Engineer: The target is RhpA, a DEAD-box ATP-dependent RNA helicase from Alphaproteobacteria, and the binder is a 78-residue minibinder.

The target sequence, possibly a single domain, is: MSFEYLGLSDELLTAVRDAGYDTPTPIQRQAIPAILQGRDVIGIAQTGTGKTASFTLPMIDILSQGRAKARMPRTLILEPTRELAAQVAESFEKYGKHSKLSMALLIGGVSFGDQESKLERGVDVLIATPGRLMDHATRGNVMLNGVQVLVVDECDRMLDMGFIPDVENICQKIPQAHQTLFFSATLSKEIKRLTDKFLNDPKLIEVAPPASTAATVSQSIAIVGAREKSKACGN

The starting binder is: MEIVKFETAEQLLTAALAVNEHRIALGRGERPNSQFDKVKADIIDFIENGGTEKKHEILLYQVELLAKDQDFDLKQAQ

Computed backbone of the complex, before any changes:
Amino acid sequence: MSFEYLGLSDELLTAVRDAGYDTPTPIQRQAIPAILQGRDVIGIAQTGTGKTASFTLPMIDILSQGRAKARMPRTLILEPTRELAAQVAESFEKYGKHSKLSMALLIGGVSFGDQESKLERGVDVLIATPGRLMDHATRGNVMLNGVQVLVVDECDRMLDMGFIPDVENICQKIPQAHQTLFFSATLSKEIKRLTDKFLNDPKLIEVAPPASTAATVSQSIAIVGAREKSKACGN
Amino acid sequence: MEIVKFETAEQLLTAALAVNEHRIALGRGERPNSQFDKVKADIIDFIENGGTEKKHEILLYQVELLAKDQDFDLKQAQ
């Protein structure tokens, strides 16, 4: 089956075809319709599953209506690292090339003043590391009460890096009516507790690892160690 | 995905509306559902202006997706 079955706009389908993609991955088939329907989502998927497109594609269509206001981003995507934030930004640029969506990155090691200027003009898509976002929010450079969609990507990595307190503070600044998407490679007890706290009646989407990674993971202590590390994680 | 056959576009519209009523009954009506809005408009266009057999097949699948993501049994809309 092709992407045209999933409810994406014709303009976005053209961008997907231009990028050379014909067949949606399992996470894309399940997440794209659920996200377009306004459901909260828990996506359990590893690298190489097409996870990033599974949330960036429907978000582009959701954002096709309306405009950003100064300091009030319409969507927020939390990533644990600069490199992962950049990859998500590339996905939005790739698929959103025919859209007039504005985007900003709030990541460490980049000028604070330049980031403040972008926020003042208003952005449709804000991609941030949790600590840098909190710095701007504390200073009044950004207000989160306009966020319609929140994505917390790489939740298990966020937990391992000690970012969960910042993530919780960010979630508390966003209105209850927002849509929340959590993505993680594993569903540890700690991640499930967070989803119970912040998501409302979410759809759980769990996909198999890529075939080569699945063989490694099923035979490896790394799966058991990841679960035990998550249980023991208090940093 | 459970596949349910509907012979006409009017039956698809009736099914999509039933799914949306179910969504509202579940308490999910406060959030926009852009997929429902698009699918409804596309079915209405198909009724008014016609379309290909492939378009009908796509619309059927999209109604099935609406139902699945709202926990609605499409057999109840037949």

Where does the binder sit?

Analyst: It covers the target's N-terminal residues and the stretch from Pro33 to Asp40, reaching across to Asp201 and Lys203. All the structures and binding outcomes we discuss come from computation, and none is measured.

Engineer: Each round is compared with the running best, initially the starting binder. Does p.Arg31Glu make it less effective at binding?

Analyst: Yes, it is predicted to be less effective. In a binder loop, Arg31 forms a salt bridge with target Asp40 and hydrogen bonds to the backbone of target Gly38 and His178. With glutamate, the binder cannot be placed reliably. A carboxylate cannot donate those bonds and probably repels Asp40.

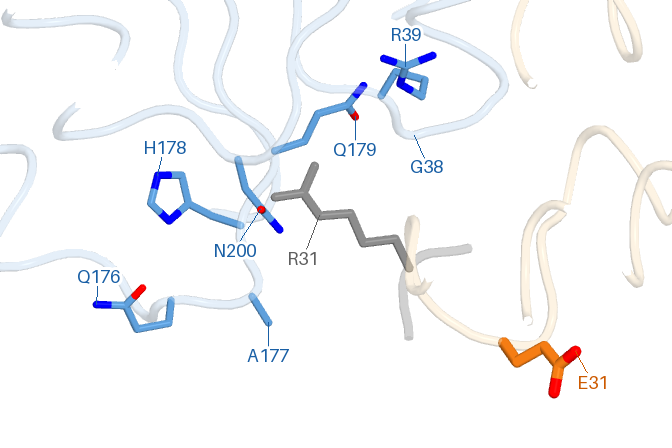
The p.Arg31Glu variant is laid onto the earlier pose near target Gly38, Arg39 and His178, with the old side chain gray, the new one orange and target residues blue. These views use one predicted model apiece and draw its polar contacts as dashes; the description keeps to bonds found in a majority of the models.

Engineer: Which direction does binding move with p.Leu65Met?

Analyst: Nowhere; predicted binding stays flat, so leucine stays. Leu65, in the binder's third helix, rests against target Leu6 and Pro33, and its backbone hydrogen bonds to target Gln37. Methionine keeps only the Pro33 contact, but another hydrophobic side chain apparently serves about as well.

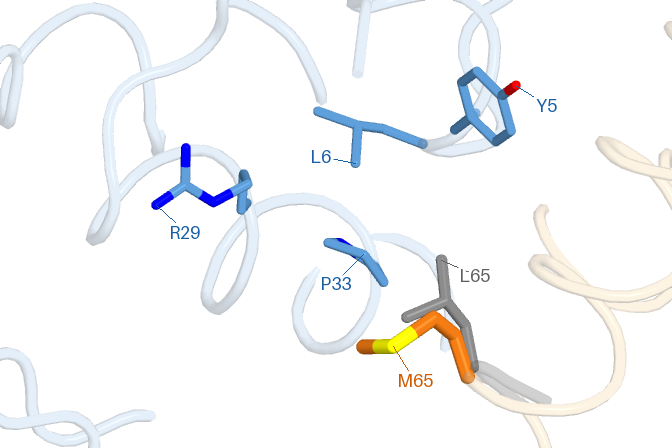
The p.Leu65Met substitution is shown with target Tyr5, Leu6, Arg29 and Pro33.

Engineer: Would p.Glu57Asp be preferred over the running best?

Analyst: No; neither is predicted to bind better. Both acids, on the binder's third helix, only graze target Tyr5, so shortening the side chain probably has little to disturb.

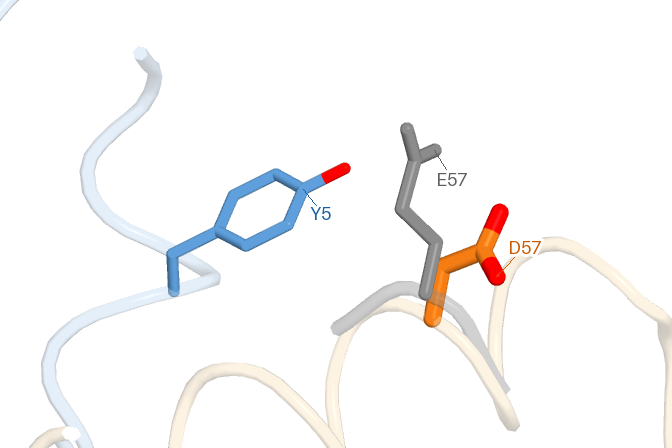
The p.Glu57Asp substitution is shown beside target Tyr5.

Engineer: Does p.Arg31Ser make the binder less effective?

Analyst: Yes, modelled binding is weaker, and no dependable pose emerges. Serine is uncharged and probably too short to replace arginine's bonds to target Gly38, Asp40 and His178. Since both serine and glutamate do worse, losing arginine seems costly even without charge repulsion.

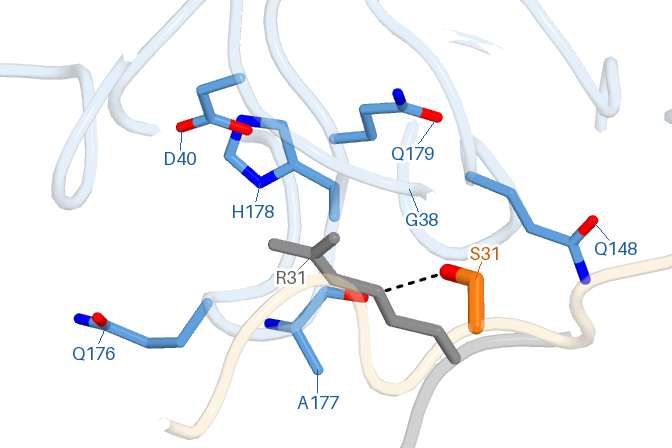
The p.Arg31Ser substitution is shown with target Gly38, Asp40, His178 and Gln179.

Engineer: Which way does binding go with p.Gln35Leu?

Analyst: It stays level in the prediction, and glutamine remains. On the binder's second helix, leucine keeps the packing against target Pro33, Leu36 and Gln37 but loses hydrogen bonds to target Gln37 and the Leu6 backbone. Binder Arg31 also trades its partners for target Ile62 and Gln179, so its exact contacts seem able to vary. The gains and losses may cancel.

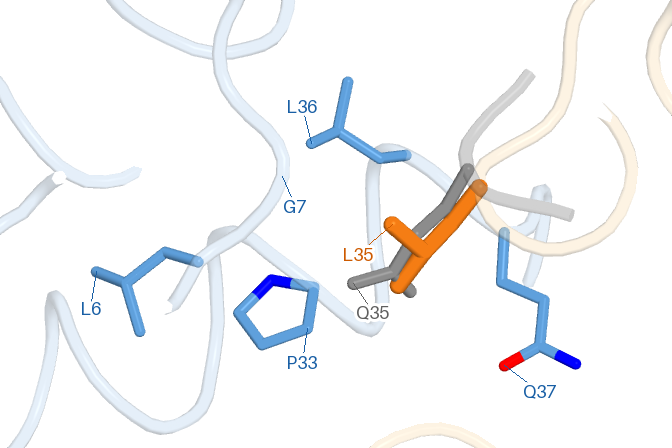
The p.Gln35Leu substitution is shown with target Leu6, Pro33, Leu36 and Gln37.

Engineer: Would p.Lys54Arg be preferred for engaging the target?

Analyst: No; the two are expected to bind about equally. Either side chain reaches from the binder's third helix to form a salt bridge with target Glu4. A new contact between binder Lys38 and target Gly7 brings no evident benefit, and the starting design remains the running best.

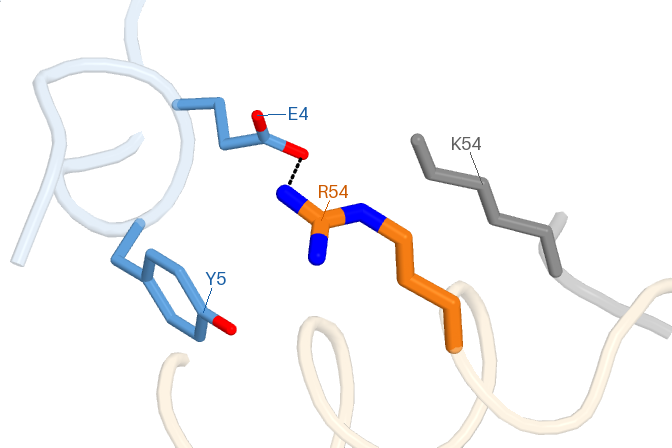
The p.Lys54Arg substitution is shown with target Glu4 and Tyr5.

Engineer: Does p.Lys68Tyr render the binder less effective?

Analyst: No, it is predicted to be more effective, and this becomes the running best. Lys68, on the binder's third helix, has no lasting contact with the target, whereas tyrosine lies against target Lys203. An aromatic ring can pack along a lysine's hydrocarbon stem, and removing a positive charge near Lys203 may also help.

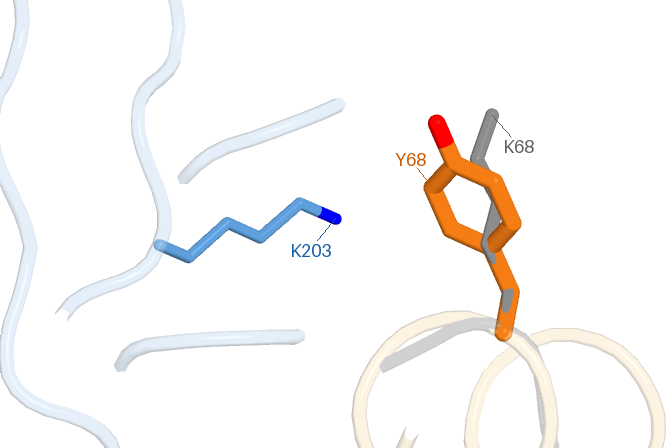
The p.Lys68Tyr substitution is shown beside target Lys203.

Engineer: Which direction does binding move with p.Tyr61Arg?

Analyst: Sharply downward, by the prediction. Tyr61, on the binder's third helix, nestles against target Met1 and Tyr5, and the arginine variant has no trustworthy placement. That methionine and aromatic ring probably suit another ring much better than a flexible, charged side chain.

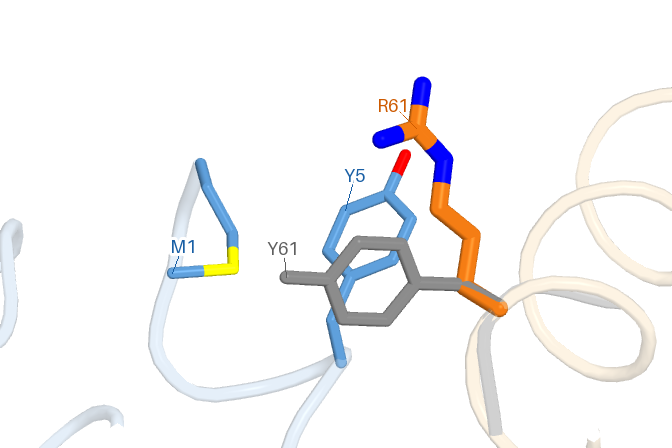
The p.Tyr61Arg variant is laid onto the earlier pose beside target Met1 and Tyr5.

Engineer: Would p.Ser34Leu be preferred over the running best?

Analyst: Yes, it is predicted to bind far better, and it is carried forward with Tyr68. On the binder's second helix, leucine keeps serine's backbone hydrogen bond and packing with target Leu36, and extends to target Asp61 and Ile62. It probably covers nonpolar surface that serine cannot reach. Elsewhere, binder Glu64 gains a salt bridge with target Arg227, while binder Gln35 lets go of target Leu36.

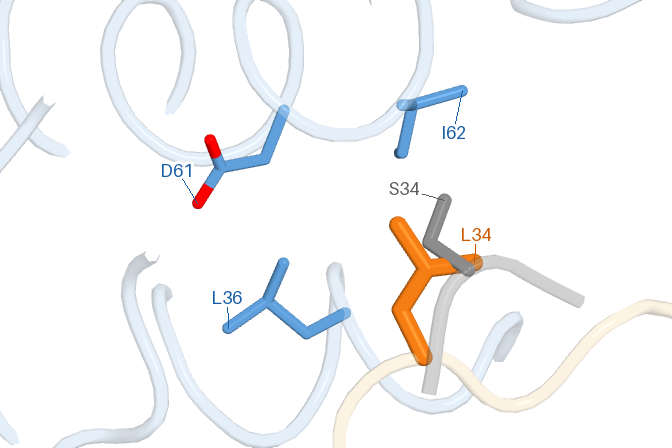
The p.Ser34Leu substitution is shown with target Leu36, Asp61 and Ile62.

Engineer: Is the binder less effective with p.Arg28Leu?

Analyst: Yes, far less effective in the prediction. The binder's loop residue Arg28 lies against target Arg39, despite their like charges, and forms a salt bridge with target Asp201. With leucine, the binding arrangement becomes uncertain. The bridge seems worth more than any relief from repulsion.

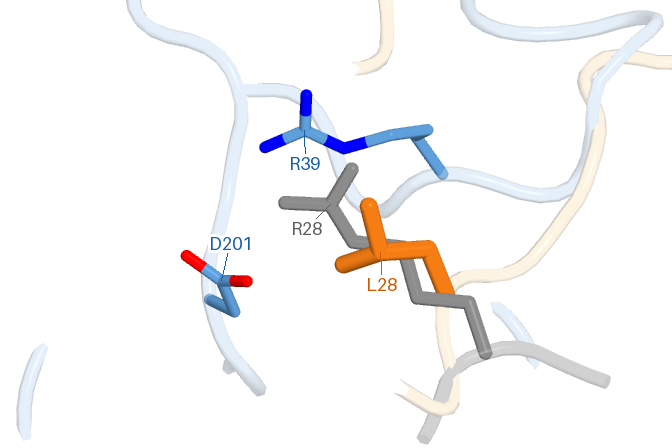
The p.Arg28Leu variant is laid onto the earlier pose near target Arg39 and Asp201.

Engineer: Where does binding go with p.Glu2Asp?

Analyst: Nowhere; computed binding is about the same, and the substitution is dropped. Glu2, in the binder's N-terminal loop, only brushes target Glu228, and aspartate has no stable partner. Binder Glu64 also loses its contacts with target Arg227, suggesting that this salt bridge contributes little.

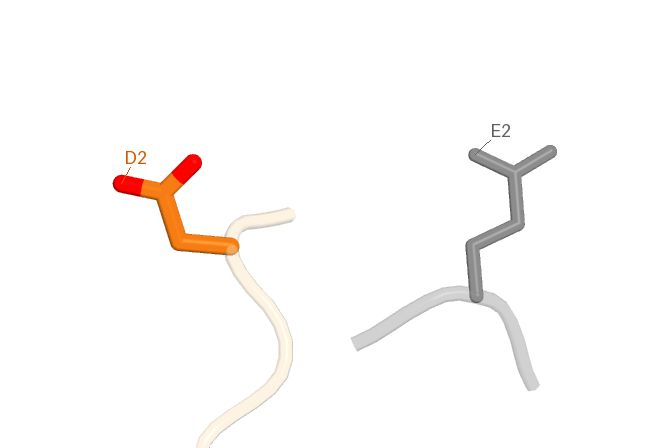
The p.Glu2Asp substitution is shown with the old binder laid onto the new pose and no target residue close enough to draw.

Engineer: Would p.Leu74Gln be preferred for engaging the target?

Analyst: No, the running best is predicted to bind far better. Leu74 sits in a binder loop without a persistent target contact, yet the glutamine variant cannot be positioned with confidence. The contacts do not explain this. Leucine might support the binder's own fold, but that is conjecture.

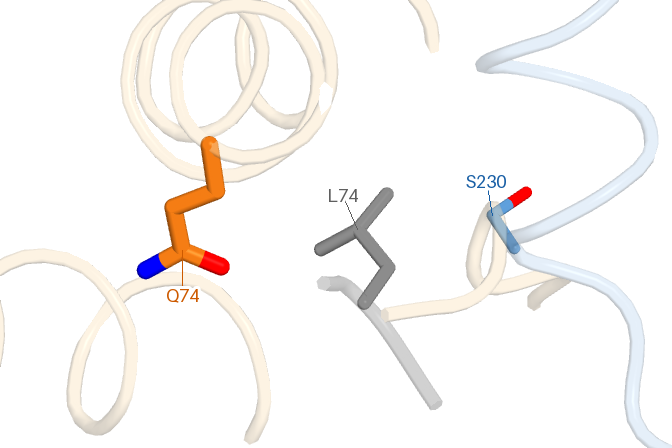
The p.Leu74Gln variant is laid onto the earlier pose near target Ser230.

Engineer: Does p.Asp69Asn make the binder less effective?

Analyst: No, it is modelled as more effective, and Asn69 joins Leu34 and Tyr68 in the running best. This third-helix position keeps its packing with target Ala34 and backbone hydrogen bond to target Arg39, adds packing with target Gln37, and gives up a salt bridge to target Lys203.

Binder Tyr68 now hydrogen bonds to that lysine, and binder Lys38 gains contact with target Ser9 and a salt bridge to target Asp10. Binder Gln35 loses its hold on target Leu6 and Pro33. The neutral amide may allow a better fit overall.

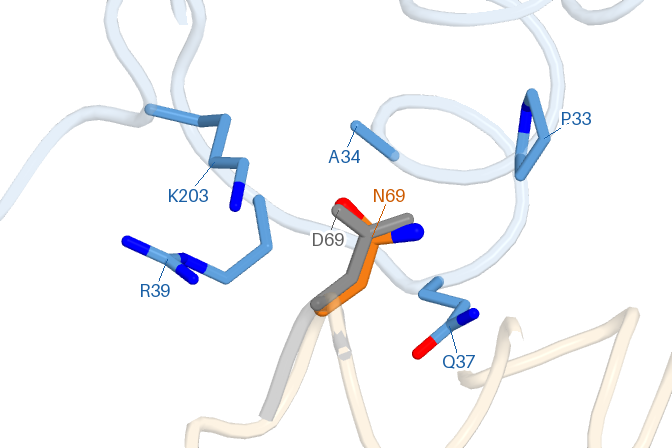
The p.Asp69Asn substitution is shown with target Ala34, Gln37, Arg39 and Lys203.

Engineer: Which direction does binding move with p.Tyr61Pro?

Analyst: Steeply downward in the prediction. Packing against target Met1 and Tyr5 disappears, and the binder adopts a different pose, with the Pro61 backbone hydrogen bonding to target Arg29. Proline may distort the third helix, but arginine also does badly here, so losing the aromatic ring is a plausible shared cause.

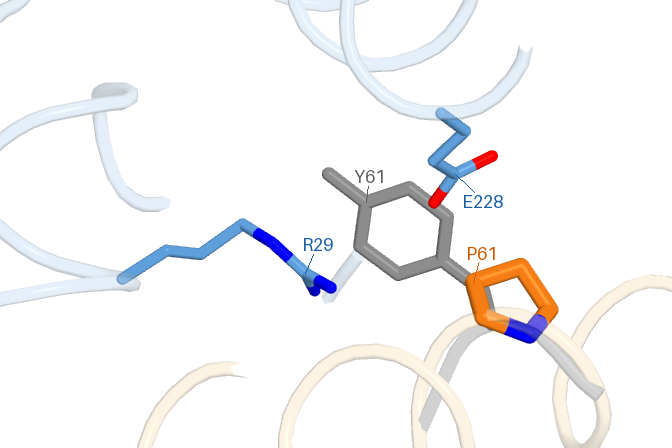
The p.Tyr61Pro substitution is shown near target Arg29 and Glu228, with the old binder laid onto the new pose.

Engineer: Would p.Leu66Tyr be preferred over the running best?

Analyst: No, the running best is expected to bind far better. Both side chains touch target Gln37 from the binder's third helix. Binder Tyr68 loses its hydrogen bond to target Lys203, while binder Gln35 regains target Leu6 and Pro33. These shifts hardly explain so large a drop; the bulkier ring may fit poorly.

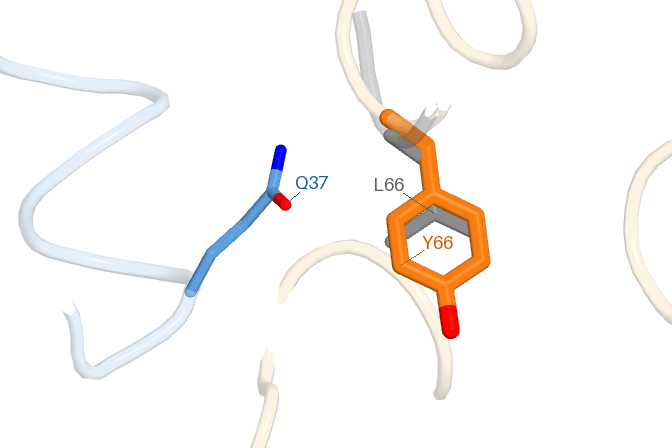
The p.Leu66Tyr substitution is shown beside target Gln37.

Engineer: Does p.Asn33Ser leave the binder less effective?

Analyst: Yes, predicted binding weakens. Either residue meets target Gln37 from the loop just before the binder's second helix. With serine, binder Gln35 recovers contacts with target Leu6, Pro33 and Leu36, but binder Lys38 loses its salt bridge to target Asp10. Asparagine may hold that helix in a more favorable position.

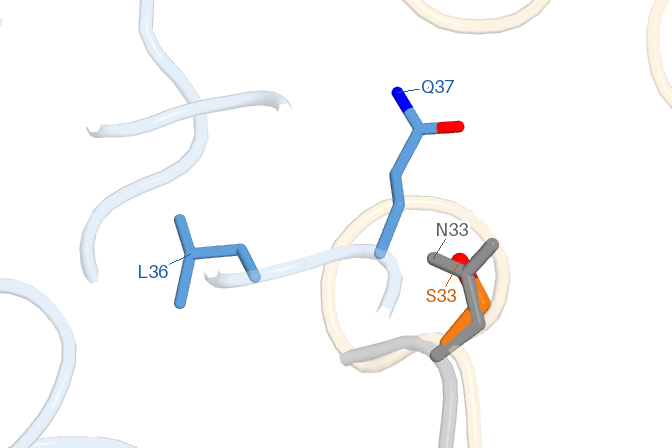
The p.Asn33Ser substitution is shown with target Leu36 and Gln37.

Engineer: Which way does binding move with p.Gln62Ser?

Analyst: Downward, as computed. Gln62, on the binder's third helix, hydrogen bonds to the backbone of target Glu4 and leans on target Tyr5. Serine only skims Tyr5 and is probably too short to span the gap. Binder Lys38 also loses contact with target Ser9.

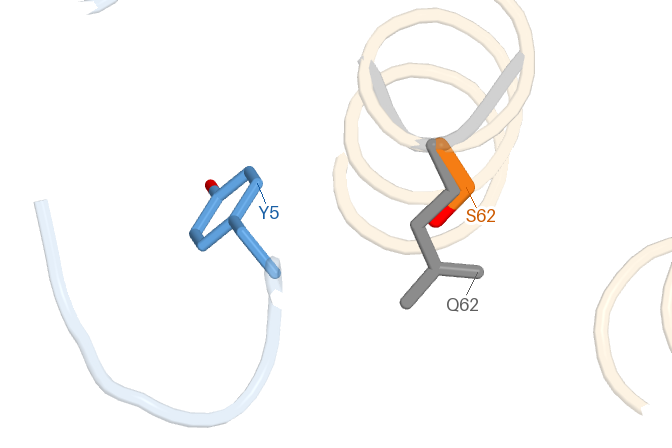
The p.Gln62Ser substitution is shown near target Tyr5, with the old binder laid onto the new pose.

Engineer: Would p.Glu64Asn be preferred for engaging the target?

Analyst: Yes, it is predicted to bind better, and it is kept. By this round Glu64, on the binder's third helix, has no consistent target contact, and asparagine makes none either. Binder Glu57 gains packing against target Tyr5, while binder Tyr68 loses its hydrogen bond to target Lys203. The contacts give no clear reason for the gain, which may be indirect.

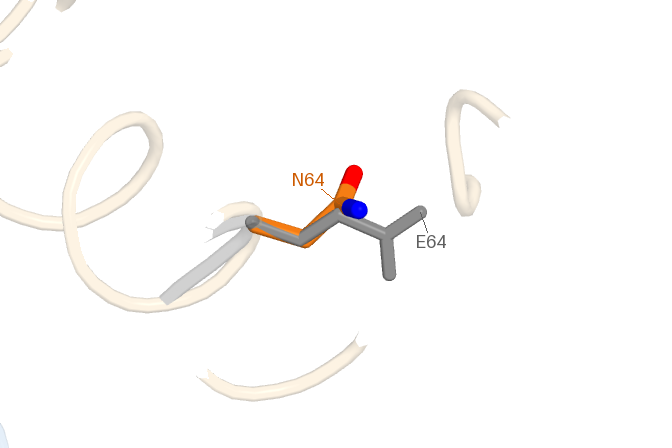
The p.Glu64Asn substitution is shown with no target residue close enough to draw.

Engineer: Which design is best overall?

Analyst: The one carrying p.Ser34Leu/p.Glu64Asn/p.Lys68Tyr/p.Asp69Asn. It is predicted to bind far better than the start, and its interface is modelled with confidence.

Its sequence is: MEIVKFETAEQLLTAALAVNEHRIALGRGERPNLQFDKVKADIIDFIENGGTEKKHEILLYQVNLLAYNQDFDLKQAQ

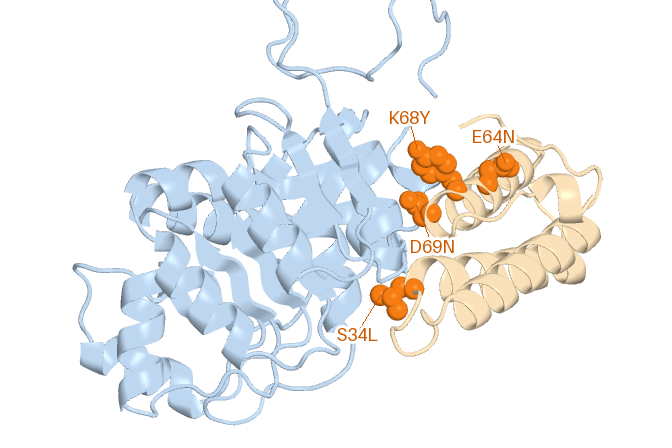
The whole final complex is shown with the target pale blue, the binder pale orange and the side chains that differ from the start as orange spheres.

Engineer: What does this target want from a binder?

Analyst: The predictions favor hydrophobic or aromatic side chains at three binder positions: Leu34 against target Leu36, Asp61 and Ile62, Tyr61 against target Met1 and Tyr5, and Tyr68 against target Lys203. They also favor long polar side chains, with binder Arg28 and Arg31 reaching target Asp201 and Asp40, and binder Gln62 reaching the target's Glu4 backbone. Asparagine is preferred to the original acids at binder positions 64 and 69, and to serine at 33.

There is some latitude in the binder, since aspartate at 2 or 57, leucine at 35, arginine at 54 and methionine at 65 each leave predicted binding about level. The predictions argue against removing either loop arginine, putting arginine or proline at 61, shortening Gln62 or enlarging Leu66 to tyrosine. They also favor keeping binder Leu74 over glutamine, even though it makes no regular contact with the target.